# Recognizing a ferredoxin subunit with a minibinder

The target is the ferredoxin subunit of a non-heme iron oxygenase from Alphaproteobacteria, and the starting design is an 87-residue minibinder.

Target: MAQIEGAFQRVARADELAEGAQRLIEVAGQRLLLCRSEGQVFAVQNRCTHDHEQLAGGVVRKCTIVCPYHGARFSLKTGAPFGPPAFEPLDTFPVREIDGHIEVGTAPTGR

Starting design: GKYIVAYFPRKNGETRLFIYEVDTDDIYEAFKIEDKLDAELIKKFNITEDDFVIAYVAPAEEYKDYTKEELEKYLLDYHKELIRRQQ

Backbone model:
Amino acid sequence: MAQIEGAFQRVARADELAEGAQRLIEVAGQRLLLCRSEGQVFAVQNRCTHDHEQLAGGVVRKCTIVCPYHGARFSLKTGAPFGPPAFEPLDTFPVREIDGHIEVGTAPTGR
Amino acid sequence: GKYIVAYFPRKNGETRLFIYEVDTDDIYEAFKIEDKLDAELIKKFNITEDDFVIAYVAPAEEYKDYTKEELEKYLLDYHKELIRRQQ
Repeated sequence: MAQIEGAFQRVARADELAEGAQRLIEVAGQRLLLCRSEGQVFAVQNRCTHDHEQLAGGVVRKCTIVCPYHGARFSLKTGAPFGPPAFEPLDTFPVREIDGHIEVGTAPTGR
Repeated sequence: GKYIVAYFPRKNGETRLFIYEVDTDDIYEAFKIEDKLDAELIKKFNITEDDFVIAYVAPAEEYKDYTKEELEKYLLDYHKELIRRQQ
């Protein structure tokens, strides 16, 4: 019975990602940005939906990521934008911490 | 350098717009101003989780060619469009 959608891939040790830190990872051929904010770990697409530049190097705060190029801000929890100039959400990916490691789902969270 | 900090609390169908300039080379100083405004405005306008809030911090250079009125219109138009897309 094939009930589980999206396999998980081990991407980092939990202790390698400090509060406010980000790490560029690759999961199933996709460039993702791994972020820790308010104790939680999030994984989102690395490409800003406004200008297609990378989000890596942006600001992680209060469970959001701020694009370094034009200041677009997105929820790390949902991918939703809440600051210009972006209108489209980021893809988000499931994350779990198991046995001191961070694992990321290979398929985006359902929309 | 300078940053703009814009804050868009929406309550009871009314959107307010607050735009500030912060003279700093450090974006984290602009975020500190945003945090102070967020706390102050939440209290002043009794903002709750059912209210919609947009906050924006960006280099002022991106808007150097805008008048204040043009910037306000742009930000309010963005807010209206974002709300439309959420419906």

The binder's first helix lies against target V59, R61, K62, V66 and R73. Its third strand and second helix meet the target's P81–E88 loop, and the strand also reaches H70 and G71. All structures and binding effects here are model predictions, and experiments might disagree. Each candidate mutates the incumbent, the best design so far, and is compared with it.

## 1. D35->P

Binder D35, in the first helix, forms salt bridges with target R61 and K62. The binder with D35->P is predicted to underperform the incumbent by far. No reliable pose emerges. Proline removes the charge and lacks the backbone NH that a helix needs, and either could contribute.

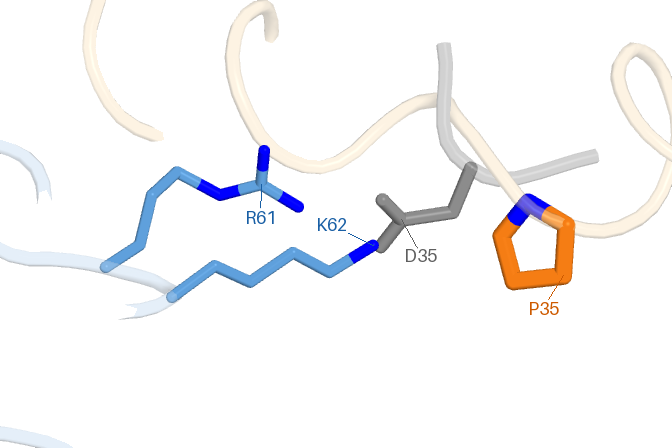
D35->P laid onto the earlier pose near target R61 and K62, with the old side chain gray, the new one orange and target residues blue. Throughout, dashed lines are the polar contacts of just the one model drawn; a bond that most other predictions lack is treated as absent in the text.

## 2. Y78->I

Binder Y78, in the second helix, hydrogen-bonds to the backbone of target G83 and A86 and rests against those residues, P84 and F87. Predicted binding with Y78->I worsens sharply, and the binder's placement becomes uncertain. Isoleucine is hydrophobic, but probably misses the tyrosine's reach and hydroxyl.

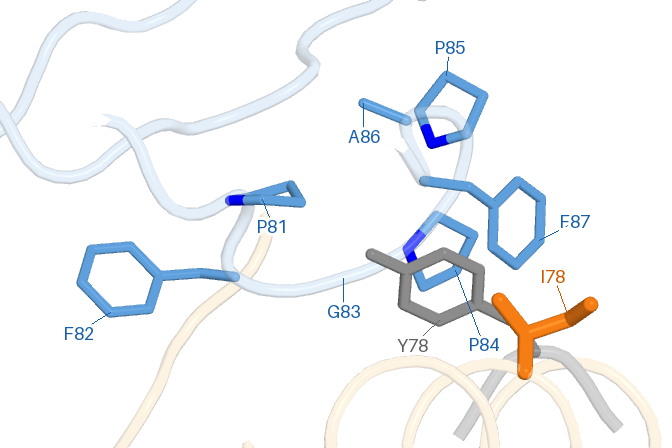
Y78->I beside target P81 through F87.

## 3. R85->Y

Binder R85, also in the second helix, leans on target F87 and pairs with E88. Checked in silico, R85->Y looks like a major downgrade, with no dependable pose. Tyrosine might still meet F87, but cannot supply the positive charge that seems to suit E88.

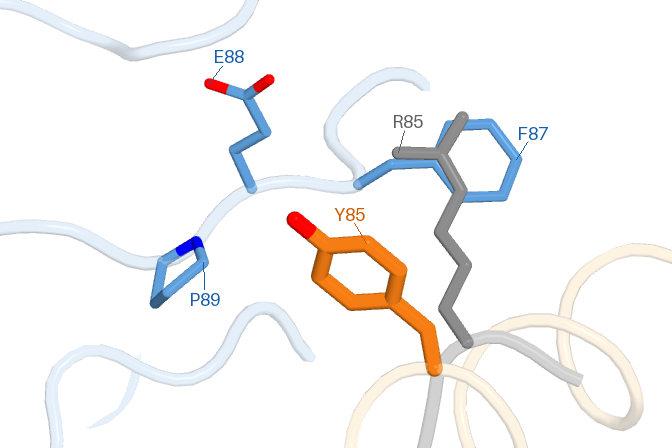
R85->Y near target F87, E88 and P89.

## 4. Y78->S

Binder Y78 sets its ring and hydroxyl against the target's G83–F87 stretch. The computed annotation for Y78->S is strongly affinity-reducing. The model cannot settle on a pose. Serine keeps a hydroxyl on a much shorter side chain, so together with isoleucine it suggests that the position needs a long, broad residue.

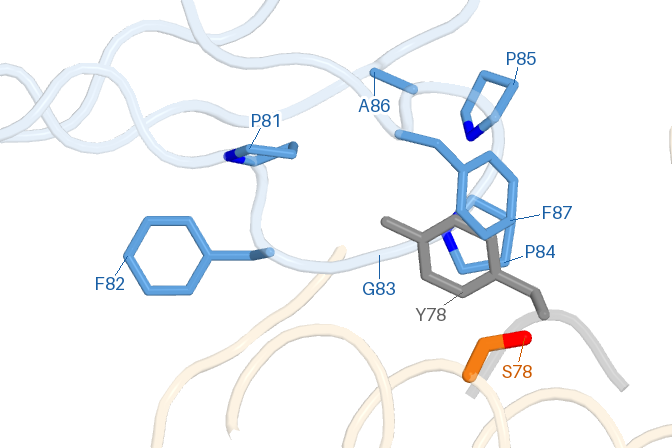
Y78->S alongside target P81 through F87.

## 5. F31->D + E62->D

Binder F31, in the first helix, covers target V59, R61 and V66, while binder E62, in a loop, grazes target Y69 and H70. The binder with both mutations is expected to fall far short of the incumbent, and has no trustworthy pose. Putting a charge against the valines is the likelier cause, though neither mutation is tested alone.

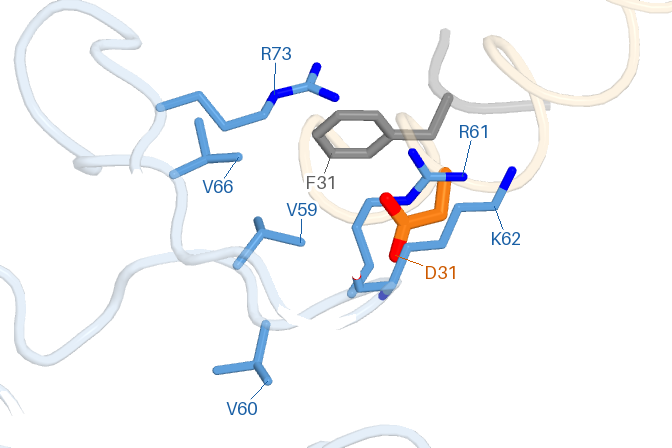
F31->D laid onto the earlier pose near target V59, R61, V66 and R73.

## 6. E34->L

Binder E34, in the first helix, forms salt bridges with target R61 and R73. Modelled binding with E34->L deteriorates greatly, leaving the pose unresolved. Leucine presumably deprives the arginines of a countercharge.

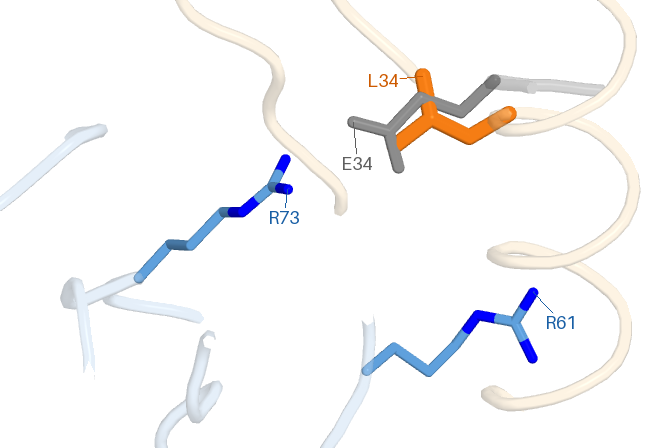
E34->L near target R61 and R73.

## 7. E34->Q

Here the glutamate that pairs with target R61 and R73 gives way to its neutral amide. In silico, E34->Q looks like a downgrade, though a milder one than leucine. Again no pose is reliable. Glutamine retains the shape and can hydrogen-bond, which suggests that the charge itself matters.

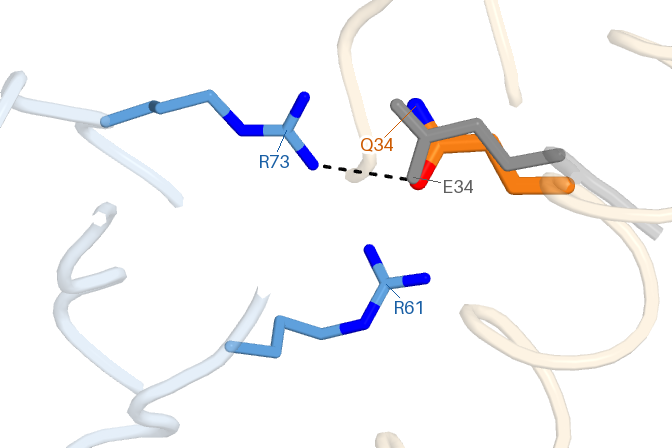
E34->Q beside target R61 and R73.

## 8. Y56->H + D65->N

Binder Y56, in the third strand, hydrogen-bonds to the backbone of target H70 and touches G71 and P84. Binder D65, in a loop, has no lasting target contact. The pair is annotated as affinity-enhancing in the prediction, and this candidate becomes the incumbent.

H56 still touches G71 and P84 but hydrogen-bonds to the P84 backbone instead, and N65 stays off the interface. The smaller polar ring may fit better, but the gain cannot be assigned to either mutation.

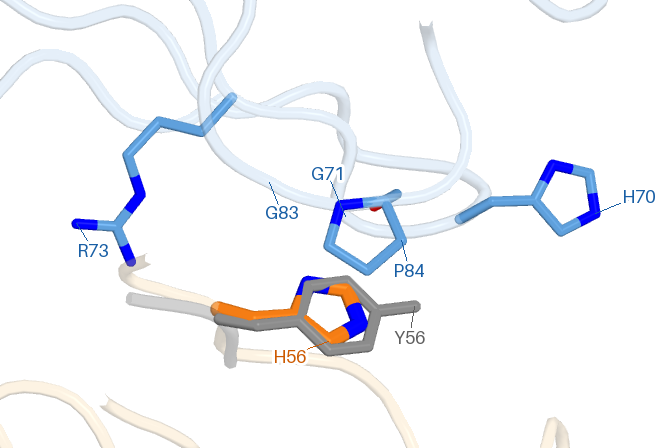
Y56->H among target H70, G71 and P84.

## 9. I54->F

Binder I54, in the third strand, rests against target F82. The binder with I54->F is predicted to outbind the incumbent and replaces it. Yet F54 makes no persistent contact with the target in this model, so the contacts leave the gain unexplained.

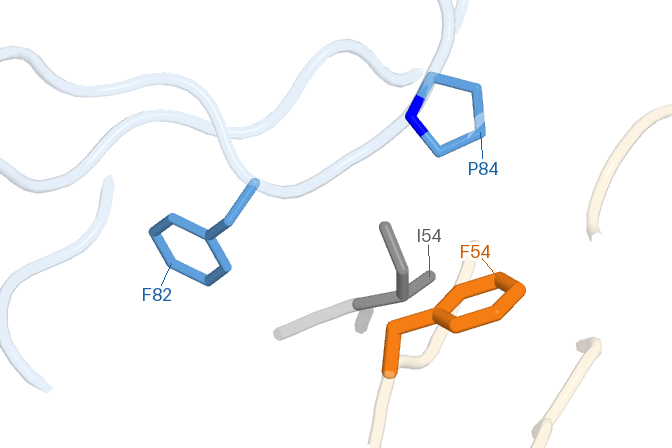
I54->F near target F82 and P84.

## 10. D35->Y

Binder D35 offers its carboxylate to target R61 and K62. Computed binding with D35->Y worsens steeply, and no credible pose results. Tyrosine is far easier to fit into a helix than proline, so their shared loss of negative charge is a plausible common cause.

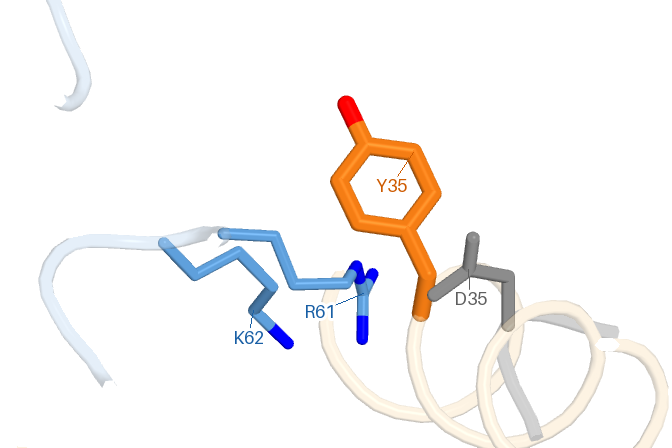
D35->Y beside target R61 and K62.

## 11. H79->G

Binder H79, in the second helix, has no regular contact with the target. Checked in silico, H79->G looks like an upgrade, and it is carried forward.

G79 makes no contact either, but the interface shifts. Binder D38 gains a salt bridge with target K62, binder F52 meets target F82, and binder F54 meets target P84, while binder H56 leaves target G71. Glycine usually destabilizes helices, but here it may let the binder settle differently.

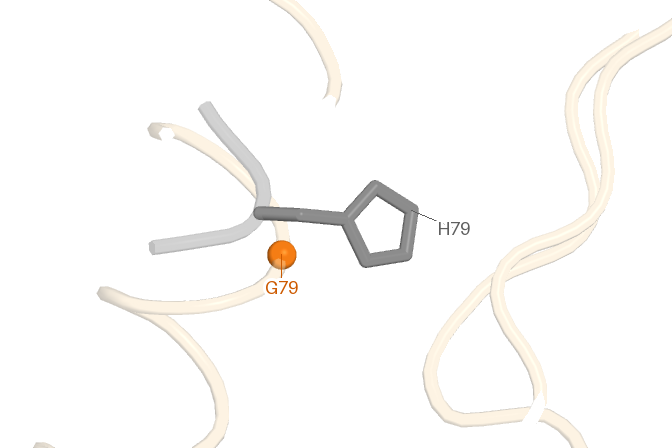
H79->G, with no target residue close enough to draw.

## 12. F45->Y

Binder F45, in the first helix, makes no sustained target contact. The predicted annotation for F45->Y is affinity-neutral, so the incumbent stays. Y45 is likewise off the interface, where an added hydroxyl probably matters little.

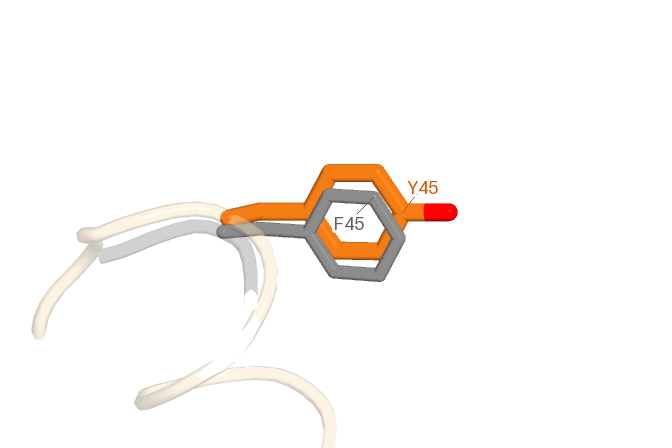
F45->Y, with no target residue near enough to show.

## 13. L75->F

Binder L75, in the second helix, only brushes target P84. The binder with L75->F is expected to roughly match the incumbent and is not adopted. F75 now lies against P84, and binder F31 gains a backbone hydrogen bond to target R61. Other binder rings already surround P84, so another may add little.

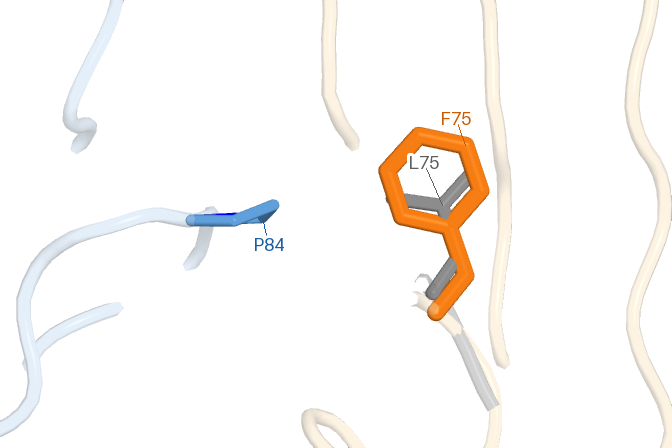
L75->F beside target P84.

## 14. D38->E

Binder D38, in the first helix, pairs with target K62. Predicted binding with D38->E holds, and the aspartate stays. The glutamate keeps the salt bridge, suggesting that the flexible lysine accepts either length. Elsewhere, binder F31 gains a backbone hydrogen bond to target R61, while binder A55 loses one to target R73.

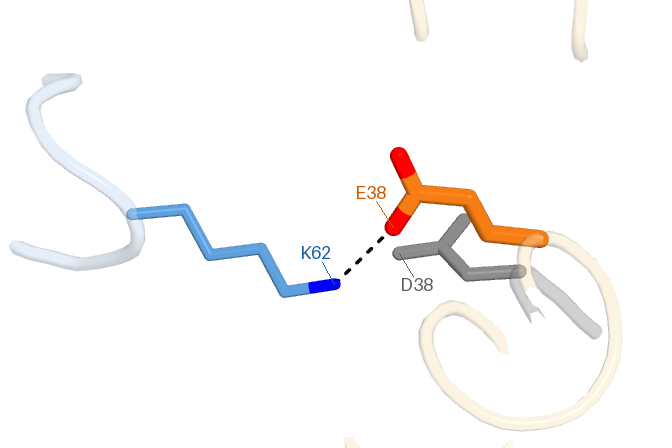
D38->E near target K62.

## 15. L37->F + H56->F

Binder L37, in the first helix, has no consistent target contact, and binder H56 rests on target P84. In silico, the pair looks like a downgrade. F37 remains off the interface and F56 still meets P84, so the contacts offer no explanation. Lost polarity at 56 or crowding at 37 could be responsible.

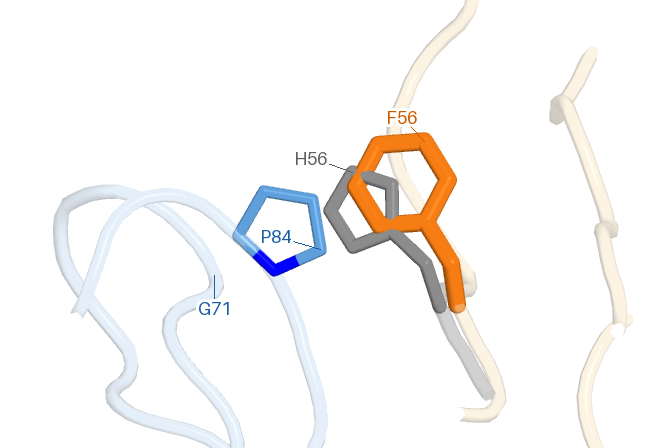
H56->F near target G71 and P84.

## 16. F54->M

In the incumbent, binder F54 lies against target F82 and P84. The computed annotation for F54->M is affinity-reducing. M54 reaches the same residues. Since phenylalanine also beats isoleucine here, a flat, rigid ring may suit the position better than an aliphatic chain.

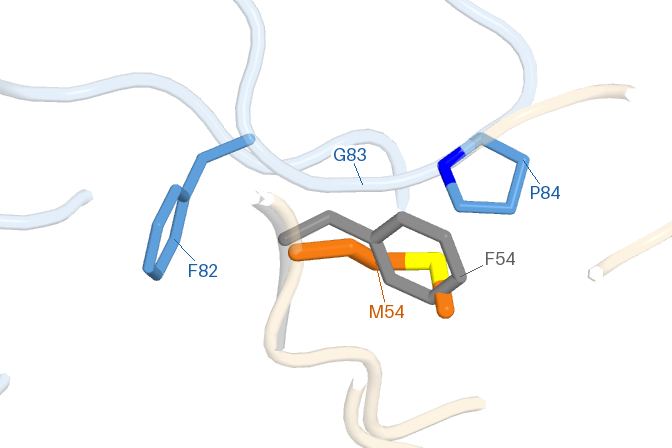
F54->M beside target F82, G83 and P84.

## The resulting design

The overall best is candidate 11, carrying I54->F + Y56->H + D65->N + H79->G. It is predicted to bind far better than the start, and its interface is modelled with confidence.

Final design: GKYIVAYFPRKNGETRLFIYEVDTDDIYEAFKIEDKLDAELIKKFNITEDDFVFAHVAPAEEYKNYTKEELEKYLLDYGKELIRRQQ

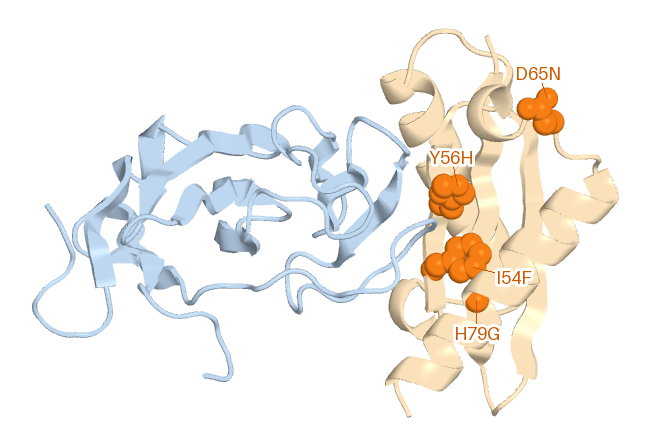
The final complex, with the target pale blue, the binder pale orange and the mutated side chains as orange spheres.

## What this target wants

Facing the target's basic patch, the predictions favor acids: binder E34 against R73, D35 against R61 and K62, and either acid at 38 against K62. Beside them, binder Y28 and F31 cover target V59, with F31 extending to R61 and V66.

Along the target's P81–E88 loop, they favor rings. Binder Y78 combines broad packing with hydrogen bonds to the backbone of G83 and A86, and binder F54 meets F82 and P84. Binder R85 provides a long, positive side chain for target F87 and E88. Histidine at 56 is favored only as tested together with N65, and glycine at 79 seems to act indirectly.

The predictions argue against neutralizing binder positions 34, 35 or 85, shrinking Y78 or giving up the ring at 54. Less certainly, they disfavor a charge at 31. An added contact, as at 75, does not by itself mean better predicted binding.